The target is an S-protein homolog from Dillenia turbinata.

Target sequence: METTLCAMAIVLVFANLGGKAMGDQIQVRIQNQLGEAMNIKIHCQTREKDLGSKVIAKGEEIEWRTISTKQGLPYYCDVEWNEGNGFRFKAFSSSKGGRCQSECFWGIREGGPLLLNQHKGTWDLMPFNPLPV

Starting minibinder: MPASMYYIYIPYREYPGAPPQQYRVYKPDMTLEELEQRREAIRQQLEEEEDEEDRNTLKNNYEIFSLFIARYRRRHQ

The two are predicted to dock like this:
């Protein structure tokens, strides 16, 4: 009898928590759009979560989902191709609303990171920090 | 020769007070007008940006675009 009541209470708590989390996420995609067919080494992380280092060929991408509300931590990405070429950029930040629409879709080009503006259909160059030579 | 992809070396400080290091930055695929518009947008963002790291990134990007603009003007004047 007591066990059955505890099980029902647990189920109700899980249902409530699950409902809040589902509507507050956004997909982040980062695609290798280099003009030359070169691989990119990319490493994205927050202060609490490390997505690991990955190698993507031209046209390939990485993707993940993250919390889009103000509780979400910013993601920083280091990208590198060939020795001495690369940059670091902020791939996601919940404190700057309105930059992404239905998703954050990034293209990596030699001149910097471009973010797709879905309303205008343009790729917009976003701020970045170059990596040391 | 605006068609070729080229880069410049720029001085960059990893943090305030650090000695500057040379960094390689490729010219974005933009016209002079687009470069000038982007630099002005950066200037305006700096008026409202409060985060010190983001401010430093914006300042560096302002200088990067300034160097490309100056280089474009010298080659086409």
């Amino acid at each position: 009898m007591e066990t059955t009541l505890c099980a029902m209470a647990i189920v109700l708590v899980f249902a409530n928590l699950g409902g809040k989390a589902m509507g507050d996420q956004i997909q982040v995609r980062i695609q290798n759009q280099l003009g030359e067919a070169m691989n990119i080494k990319i490493h994205c992380q927050t202060r609490e979560k490390d997505l690991g280092s990955k190698v993507i060929a031209k046209g390939e991408e990485i993707e993940w989902r993250t919390i889009s509300t103000k509780q979400g931590l910013p993601y920083y990405c280091d990208v590198e191709w060939n020795e001495g070429n690369g940059f670091r950029f902020k791939a996601f930040s919940s404190s700057k609303g309105g930059r992404c629409q239905s998703e954050c879709f990034w293209g990596i080009r030699e001149g910097g990171p471009l973010l797709l503006n879905q309303h205008k259909g343009t790729w917009d160059l976003m701020p970045f920090n170059p990596l040391p030579v | 020769m605006p068609a070729s992809m080229y880069y410049i070396y720029i001085p960059y400080r990893e943090y305030p007070g650090a000695p500057p290091q040379q960094y390689r930055v490729y010219k974005p695929d933009m016209t002079l007008e687009e470069l000038e518009q982007r630099r002005e947008a950066i200037r305006q963002q700096l008026e409202e940006e409060e985060d010190e790291e983001d401010r430093n990134t914006l300042k560096n990007n302002y200088e990067i675009f300034s160097l490309f603009i100056a280089r474009y003007r010298r080659r086409h004047q």

Every structure and every change in binding here is a computed prediction, unconfirmed by measurement.

We begin with the binder swaps K27N/N61D. Loop residue K27 grazes target G111, while N61, in helix 2, rests on target P127 and hydrogen-bonds to the backbone of target F128. The model says the pair greatly weakens the interface. No reliable pose emerges, perhaps because aspartate cannot donate a hydrogen bond as asparagine can.

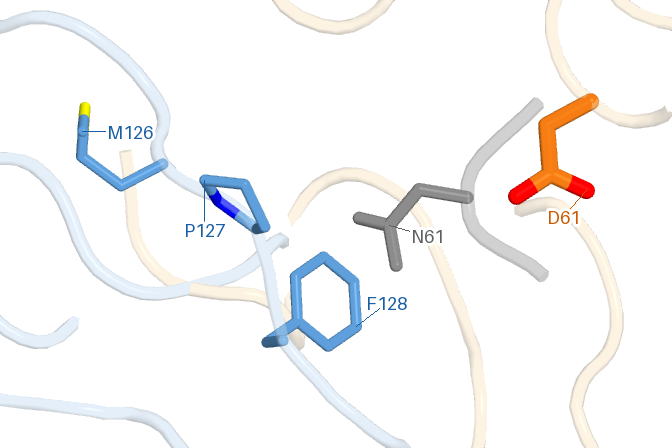
N61D overlaid on the earlier pose near target M126, P127 and F128, with the old side chain gray, the new one orange and target residues blue. In every panel, a dashed line is a polar contact in that particular model; some don't hold up in repeat predictions, and the text doesn't count them.

Next comes Y23L/T57Y. Y23, in strand 2, lies against target P130, L131 and P132, and T57 touches target P127 through N129, hydrogen-bonding to N129. This variant is expected to weaken the complex. Leucine keeps its neighbors and tyrosine reaches target Y76, but the N129 bond goes, as does a backbone pairing between binder Q22 and target V133. Those losses may outweigh the added bulk.

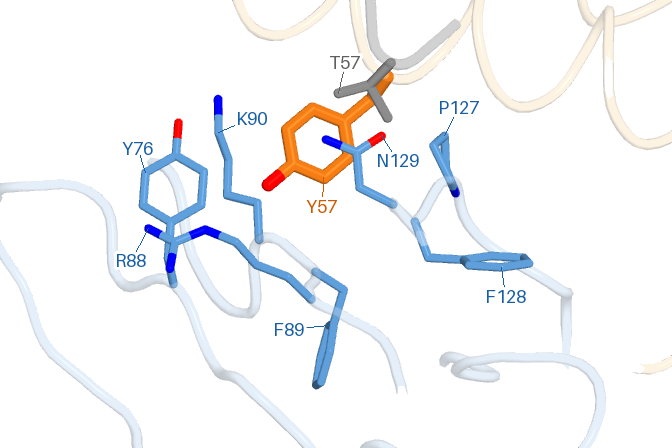
T57Y with target Y76, K90 and P127 through N129.

In R24L/Q45D, R24 starts out hydrogen-bonded to target N85, and Q45, in helix 1, brushes target R99. The predicted effect on binding is very unfavorable. The model cannot settle on a pose, so we can only suspect that leucine's lack of polar groups matters.

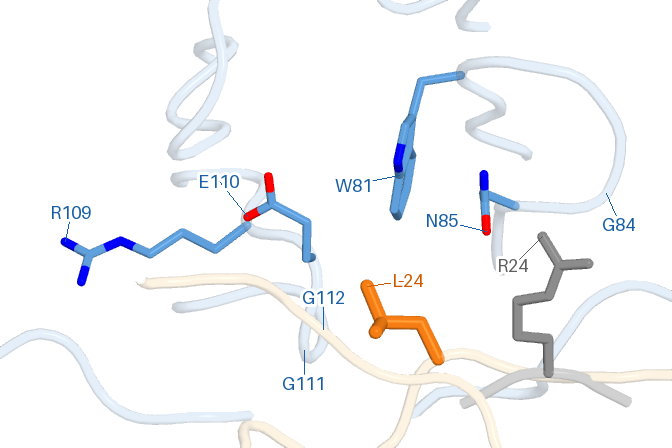
R24L overlaid on the earlier pose near target W81, N85 and E110.

Consider Q21R/F65Y. Q21 skims target P132, and F65, in helix 2, leans on target L125. Predicted affinity rises, and this becomes our baseline. R21 finds no lasting partner, but Y65 contacts target L125 and F128 and hydrogen-bonds to the backbone of target G111. Keeping the ring while adding a polar anchor is the likely benefit.

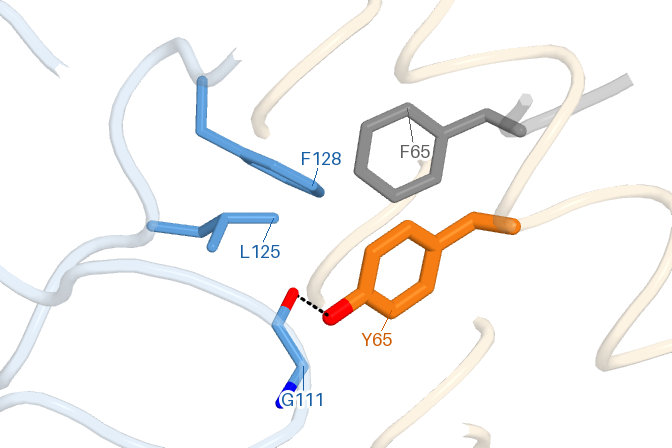
F65Y with target G111, L125 and F128.

Now take Q22N/D54A/T57Q/N61K. Q22 is just within reach of target V133, D54 forms salt bridges with target K90 and K96, and T57 and N61 hydrogen-bond to target N129 and F128, respectively. The model says the interface weakens sharply. There is no trustworthy pose, plausibly because so much of helix 2's polar face changes at once.

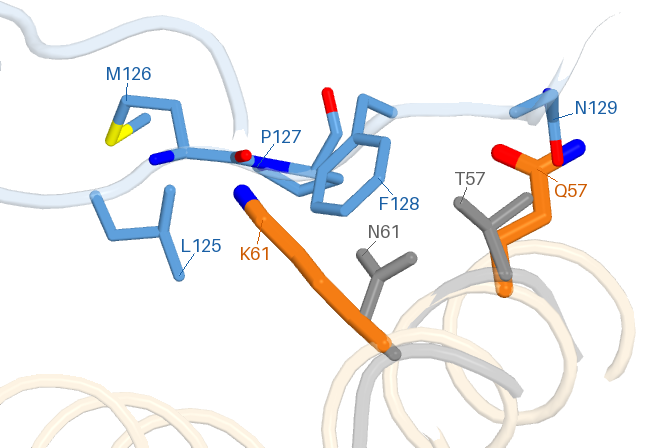
T57Q and N61K overlaid on the earlier pose near target L125 through N129.

Q45T/D54A alters the same aspartate, along with a glutamine that now hydrogen-bonds to the backbone of target L125. Note that the complex is expected to be much weaker. Neither new residue holds a contact. Threonine is probably too short, and alanine offers the target's lysines no charge.

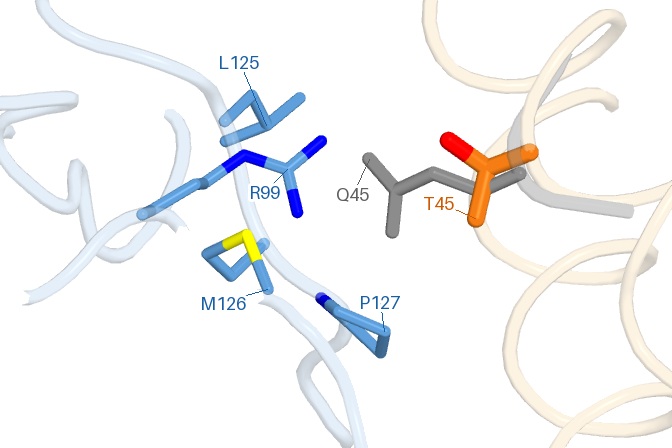
Q45T with target R99 and L125 through P127.

With Y26R/L58I, we change residues that sit against target E110 and P127, respectively. The pair seems inconsequential for predicted binding, and the baseline stays. Both contacts survive, and R26 adds a salt bridge to target E36 that brings no evident net gain.

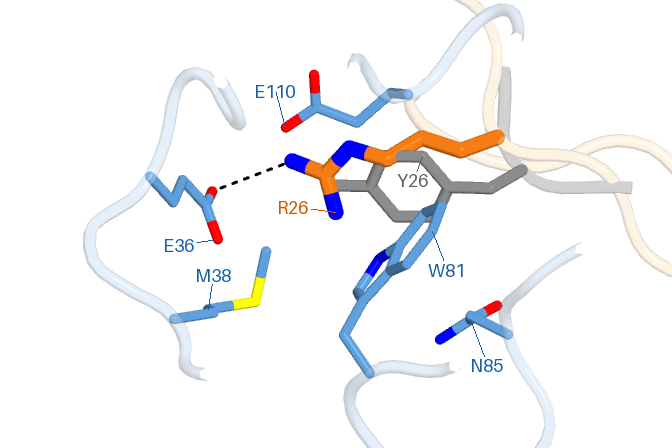
Y26R with target E36, W81, N85 and E110.

Consider I42T/Q45R, in helix 1, where I42 packs against target L125 and Q45 bonds to its backbone. Modelled affinity falls steeply. The pose shifts, T42 loses its grip, and R45 lands near target K96. Lost hydrophobic contact and charge repulsion could both contribute.

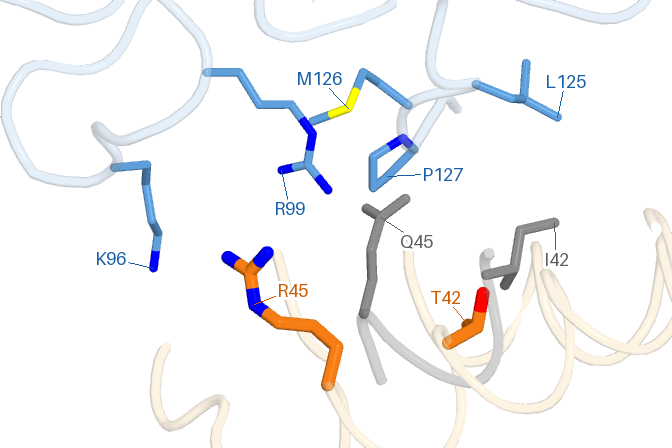
Q45R and I42T with target K96, R99 and L125.

Y12L/R24L/D54Q/N61F changes the residues that hydrogen-bond to target N129, E83 and F128, plus the aspartate facing target K90 and K96. The model says the interface is far weaker. It finds no convincing pose, and with so many polar links removed, we cannot single out a swap.

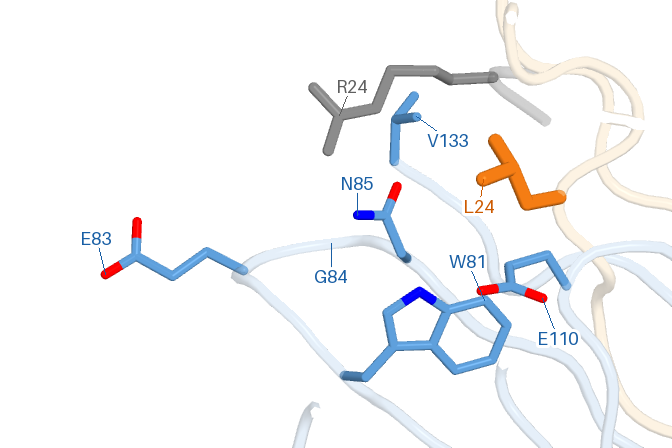
R24L overlaid on the earlier pose near target E83, G84 and N85.

In E14L/A41G, neither the loop glutamate nor the helix 1 alanine has a steady target partner. The swaps are expected to strengthen the complex, and we carry both forward. L14 now meets target N129, while binder Y12 and P28 lose some packing. These contacts do not clearly explain the gain.

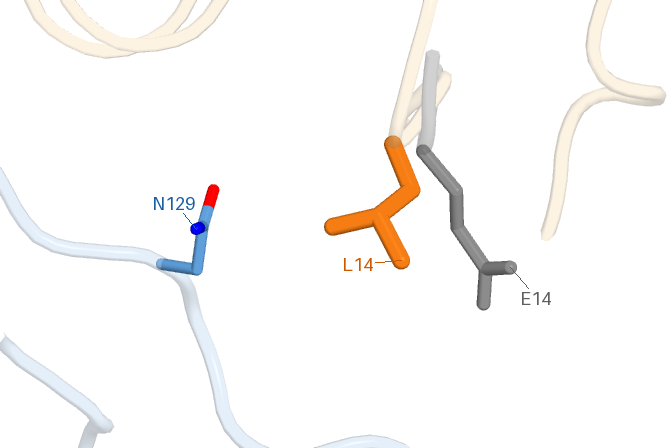
E14L with target N129.

Next is M1N/V25Y/D29R/R38H. M1 and D29 have no stable contacts, V25 touches target P130, and R38 lies on target L114 and L125, close to target R109. The set appears favorable to predicted binding and becomes the baseline. N1 stays free, Y25 packs against target F128, R29 forms a salt bridge with target E36, and H38 keeps the leucine contacts without the like-charge pairing. Better charge matching and aromatic packing may share the credit.

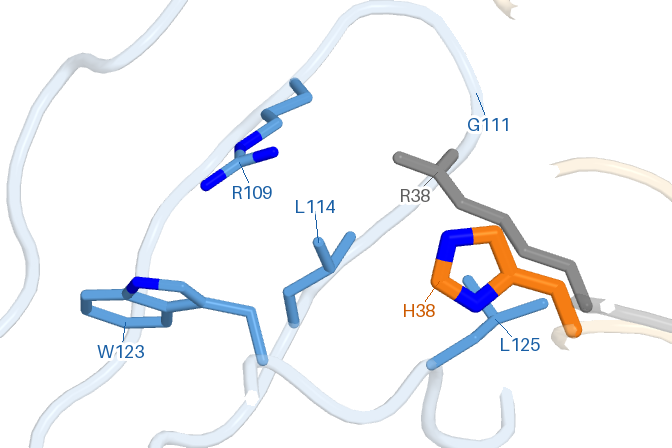
R38H with target R109, L114 and L125.

Consider Y25V/Y26R/H38R/Y65F. Y25 and Y65 flank target F128, with Y65 also bonded to target G111, and H38 covers the target's leucines. Y26 hydrogen-bonds to target E36 and touches target W81, N85 and E110. Predicted affinity drops a long way. V25 returns to target P130, R26 retains only N85, R38 again approaches target R109, and the G111 bond disappears. Since Y26R was tolerated earlier, the reversions may matter more, though its surroundings have changed.

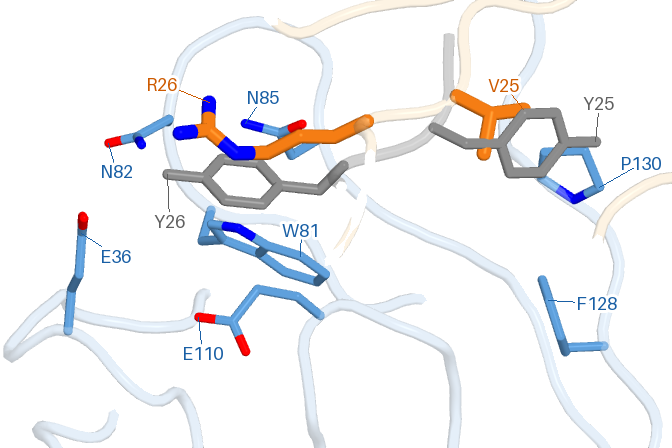
Y26R and Y25V with target E36, N85, F128 and P130.

Y12D/I42V/Q45M/L58G changes Y12, which touches target N129 and P130, I42 and Q45 at target L125, and L58 at target P127. The model says the interface weakens greatly. V42 keeps its contact, but D12 disengages, G58 hardly reaches P127, and M45 trades its hydrogen bond for packing on that proline. Lost bonds and thinner packing are likely causes.

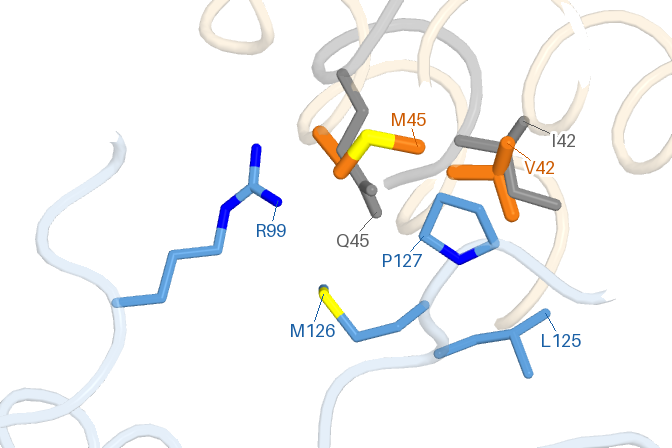
Q45M and I42V with target R99 and L125 through P127.

N60Q/I64V is a conservative pair in helix 2, where N60 has no regular partner and I64 touches target F128. The complex is expected to weaken. Neither replacement holds a contact, suggesting that valine falls short of the target's ring.

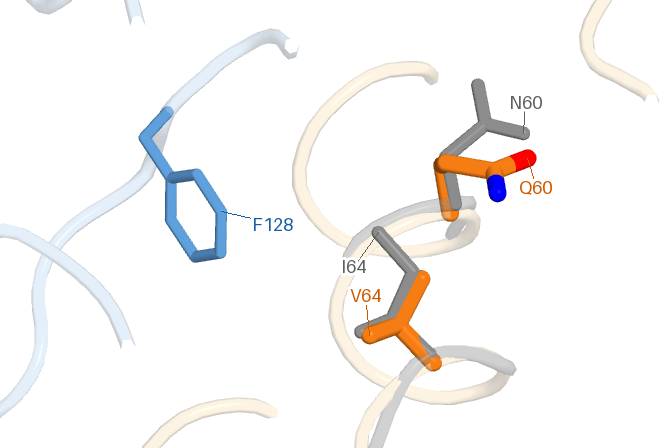
I64V and N60Q with target F128.

P20E/Y26P changes an unengaged loop proline and the tyrosine bonded to target E36. This looks unfavorable to predicted binding. E20 remains unengaged, and P26 keeps the packing partners but loses the bond, while binder R24 lets go of target N85. Proline may also strain the strand.

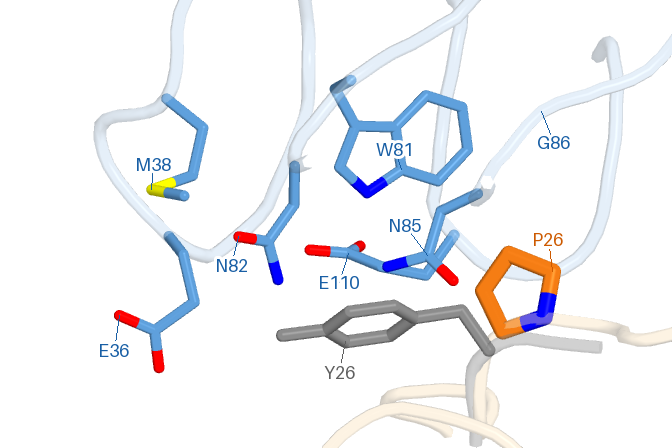
Y26P with target E36, W81, N85 and E110.

Consider Y23F/E49F. Y23 rests on target P130, and E49 forms a salt bridge with target K96. Computed affinity is lowered. F23 keeps its contact, but F49 turns to target P127, and binder D54 also loses K96. Leaving that lysine without its acidic partners is the likelier cost.

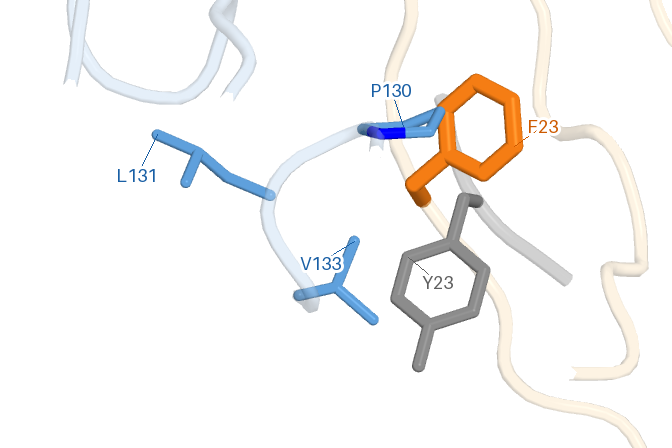
Y23F with target P130, L131 and V133.

In Y26Q/Q45R, we revisit the tyrosine at target E36 and W81 and the glutamine at target R99 and L125. The model says the interface is much weaker. Q26 hydrogen-bonds to W81 but loses E36, while R45 gives up the L125 bond and sits near R99. As before, arginine at 45 probably meets repulsion.

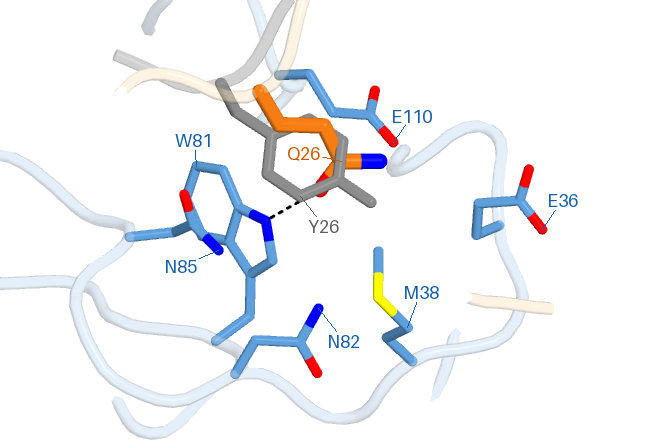
Y26Q with target E36, W81, N85 and E110.

Y6F/R29Y changes loop residues facing target E36, Y6 glancingly and R29 through a salt bridge. The pair is expected to weaken the complex. F6 loses touch, while Y29 contacts target G35, E36, R109 and E110, with a hydrogen bond to E36. The wider contact may not make up for the lost charge.

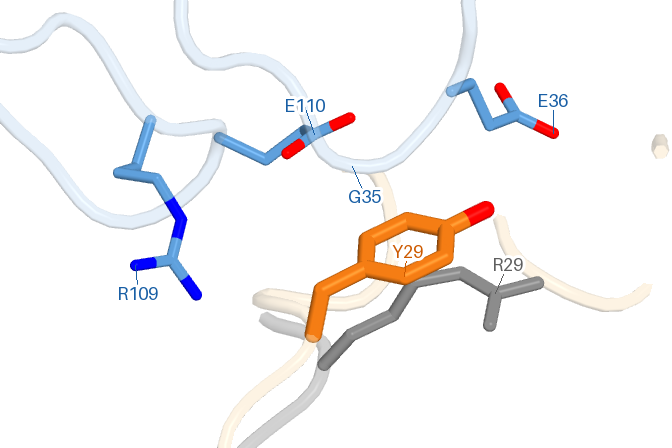
R29Y with target G35, E36, R109 and E110.

The best design overall therefore carries Q21R/F65Y, E14L/A41G and M1N/V25Y/D29R/R38H. It is predicted to bind far better than the start, with a confidently modelled interface.

Final sequence: NPASMYYIYIPYRLYPGAPPRQYRYYKPRMTLEELEQHREGIRQQLEEEEDEEDRNTLKNNYEIYSLFIARYRRRHQ

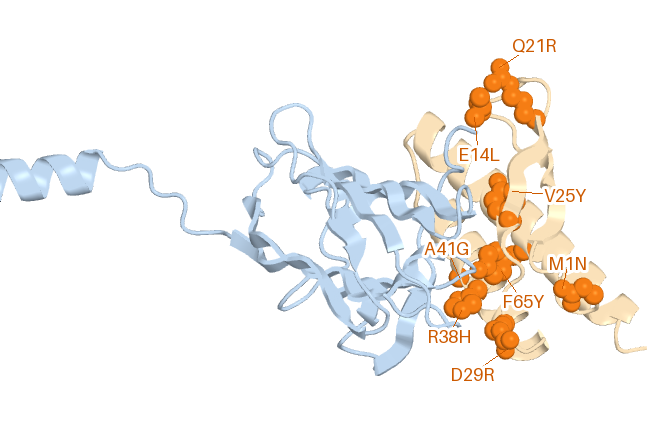
The final complex, with the target pale blue, the binder pale orange and side chains that differ from the start as orange spheres.

So what does this target want? Swaps always came in groups, so each preference is an inference. The predictions favor covering the target's L125 to P130 stretch with hydrophobic residues at binder positions 42, 58 and 64 and aromatic rings at 12, 23, 25 and 65. They also favor hydrogen bonds along that stretch from binder Y12, Q45, T57 and N61, and one from Y65 to target G111.

Around that core, they favor acids at binder 49 and 54 for the target's lysines, arginine at 29 for target E36, and histidine at 38 near target R109. Binder R24 and Y26 serve the patch around target N85, though arginine at 26 was tolerated in one setting.

The predictions argue against positive charge at 45, shorter side chains at the hydrophobic positions, and giving up salt bridges for extra packing. Above all, they favor keeping binder R24, Q45, D54 and N61, since every variant that changed one of them fared far worse.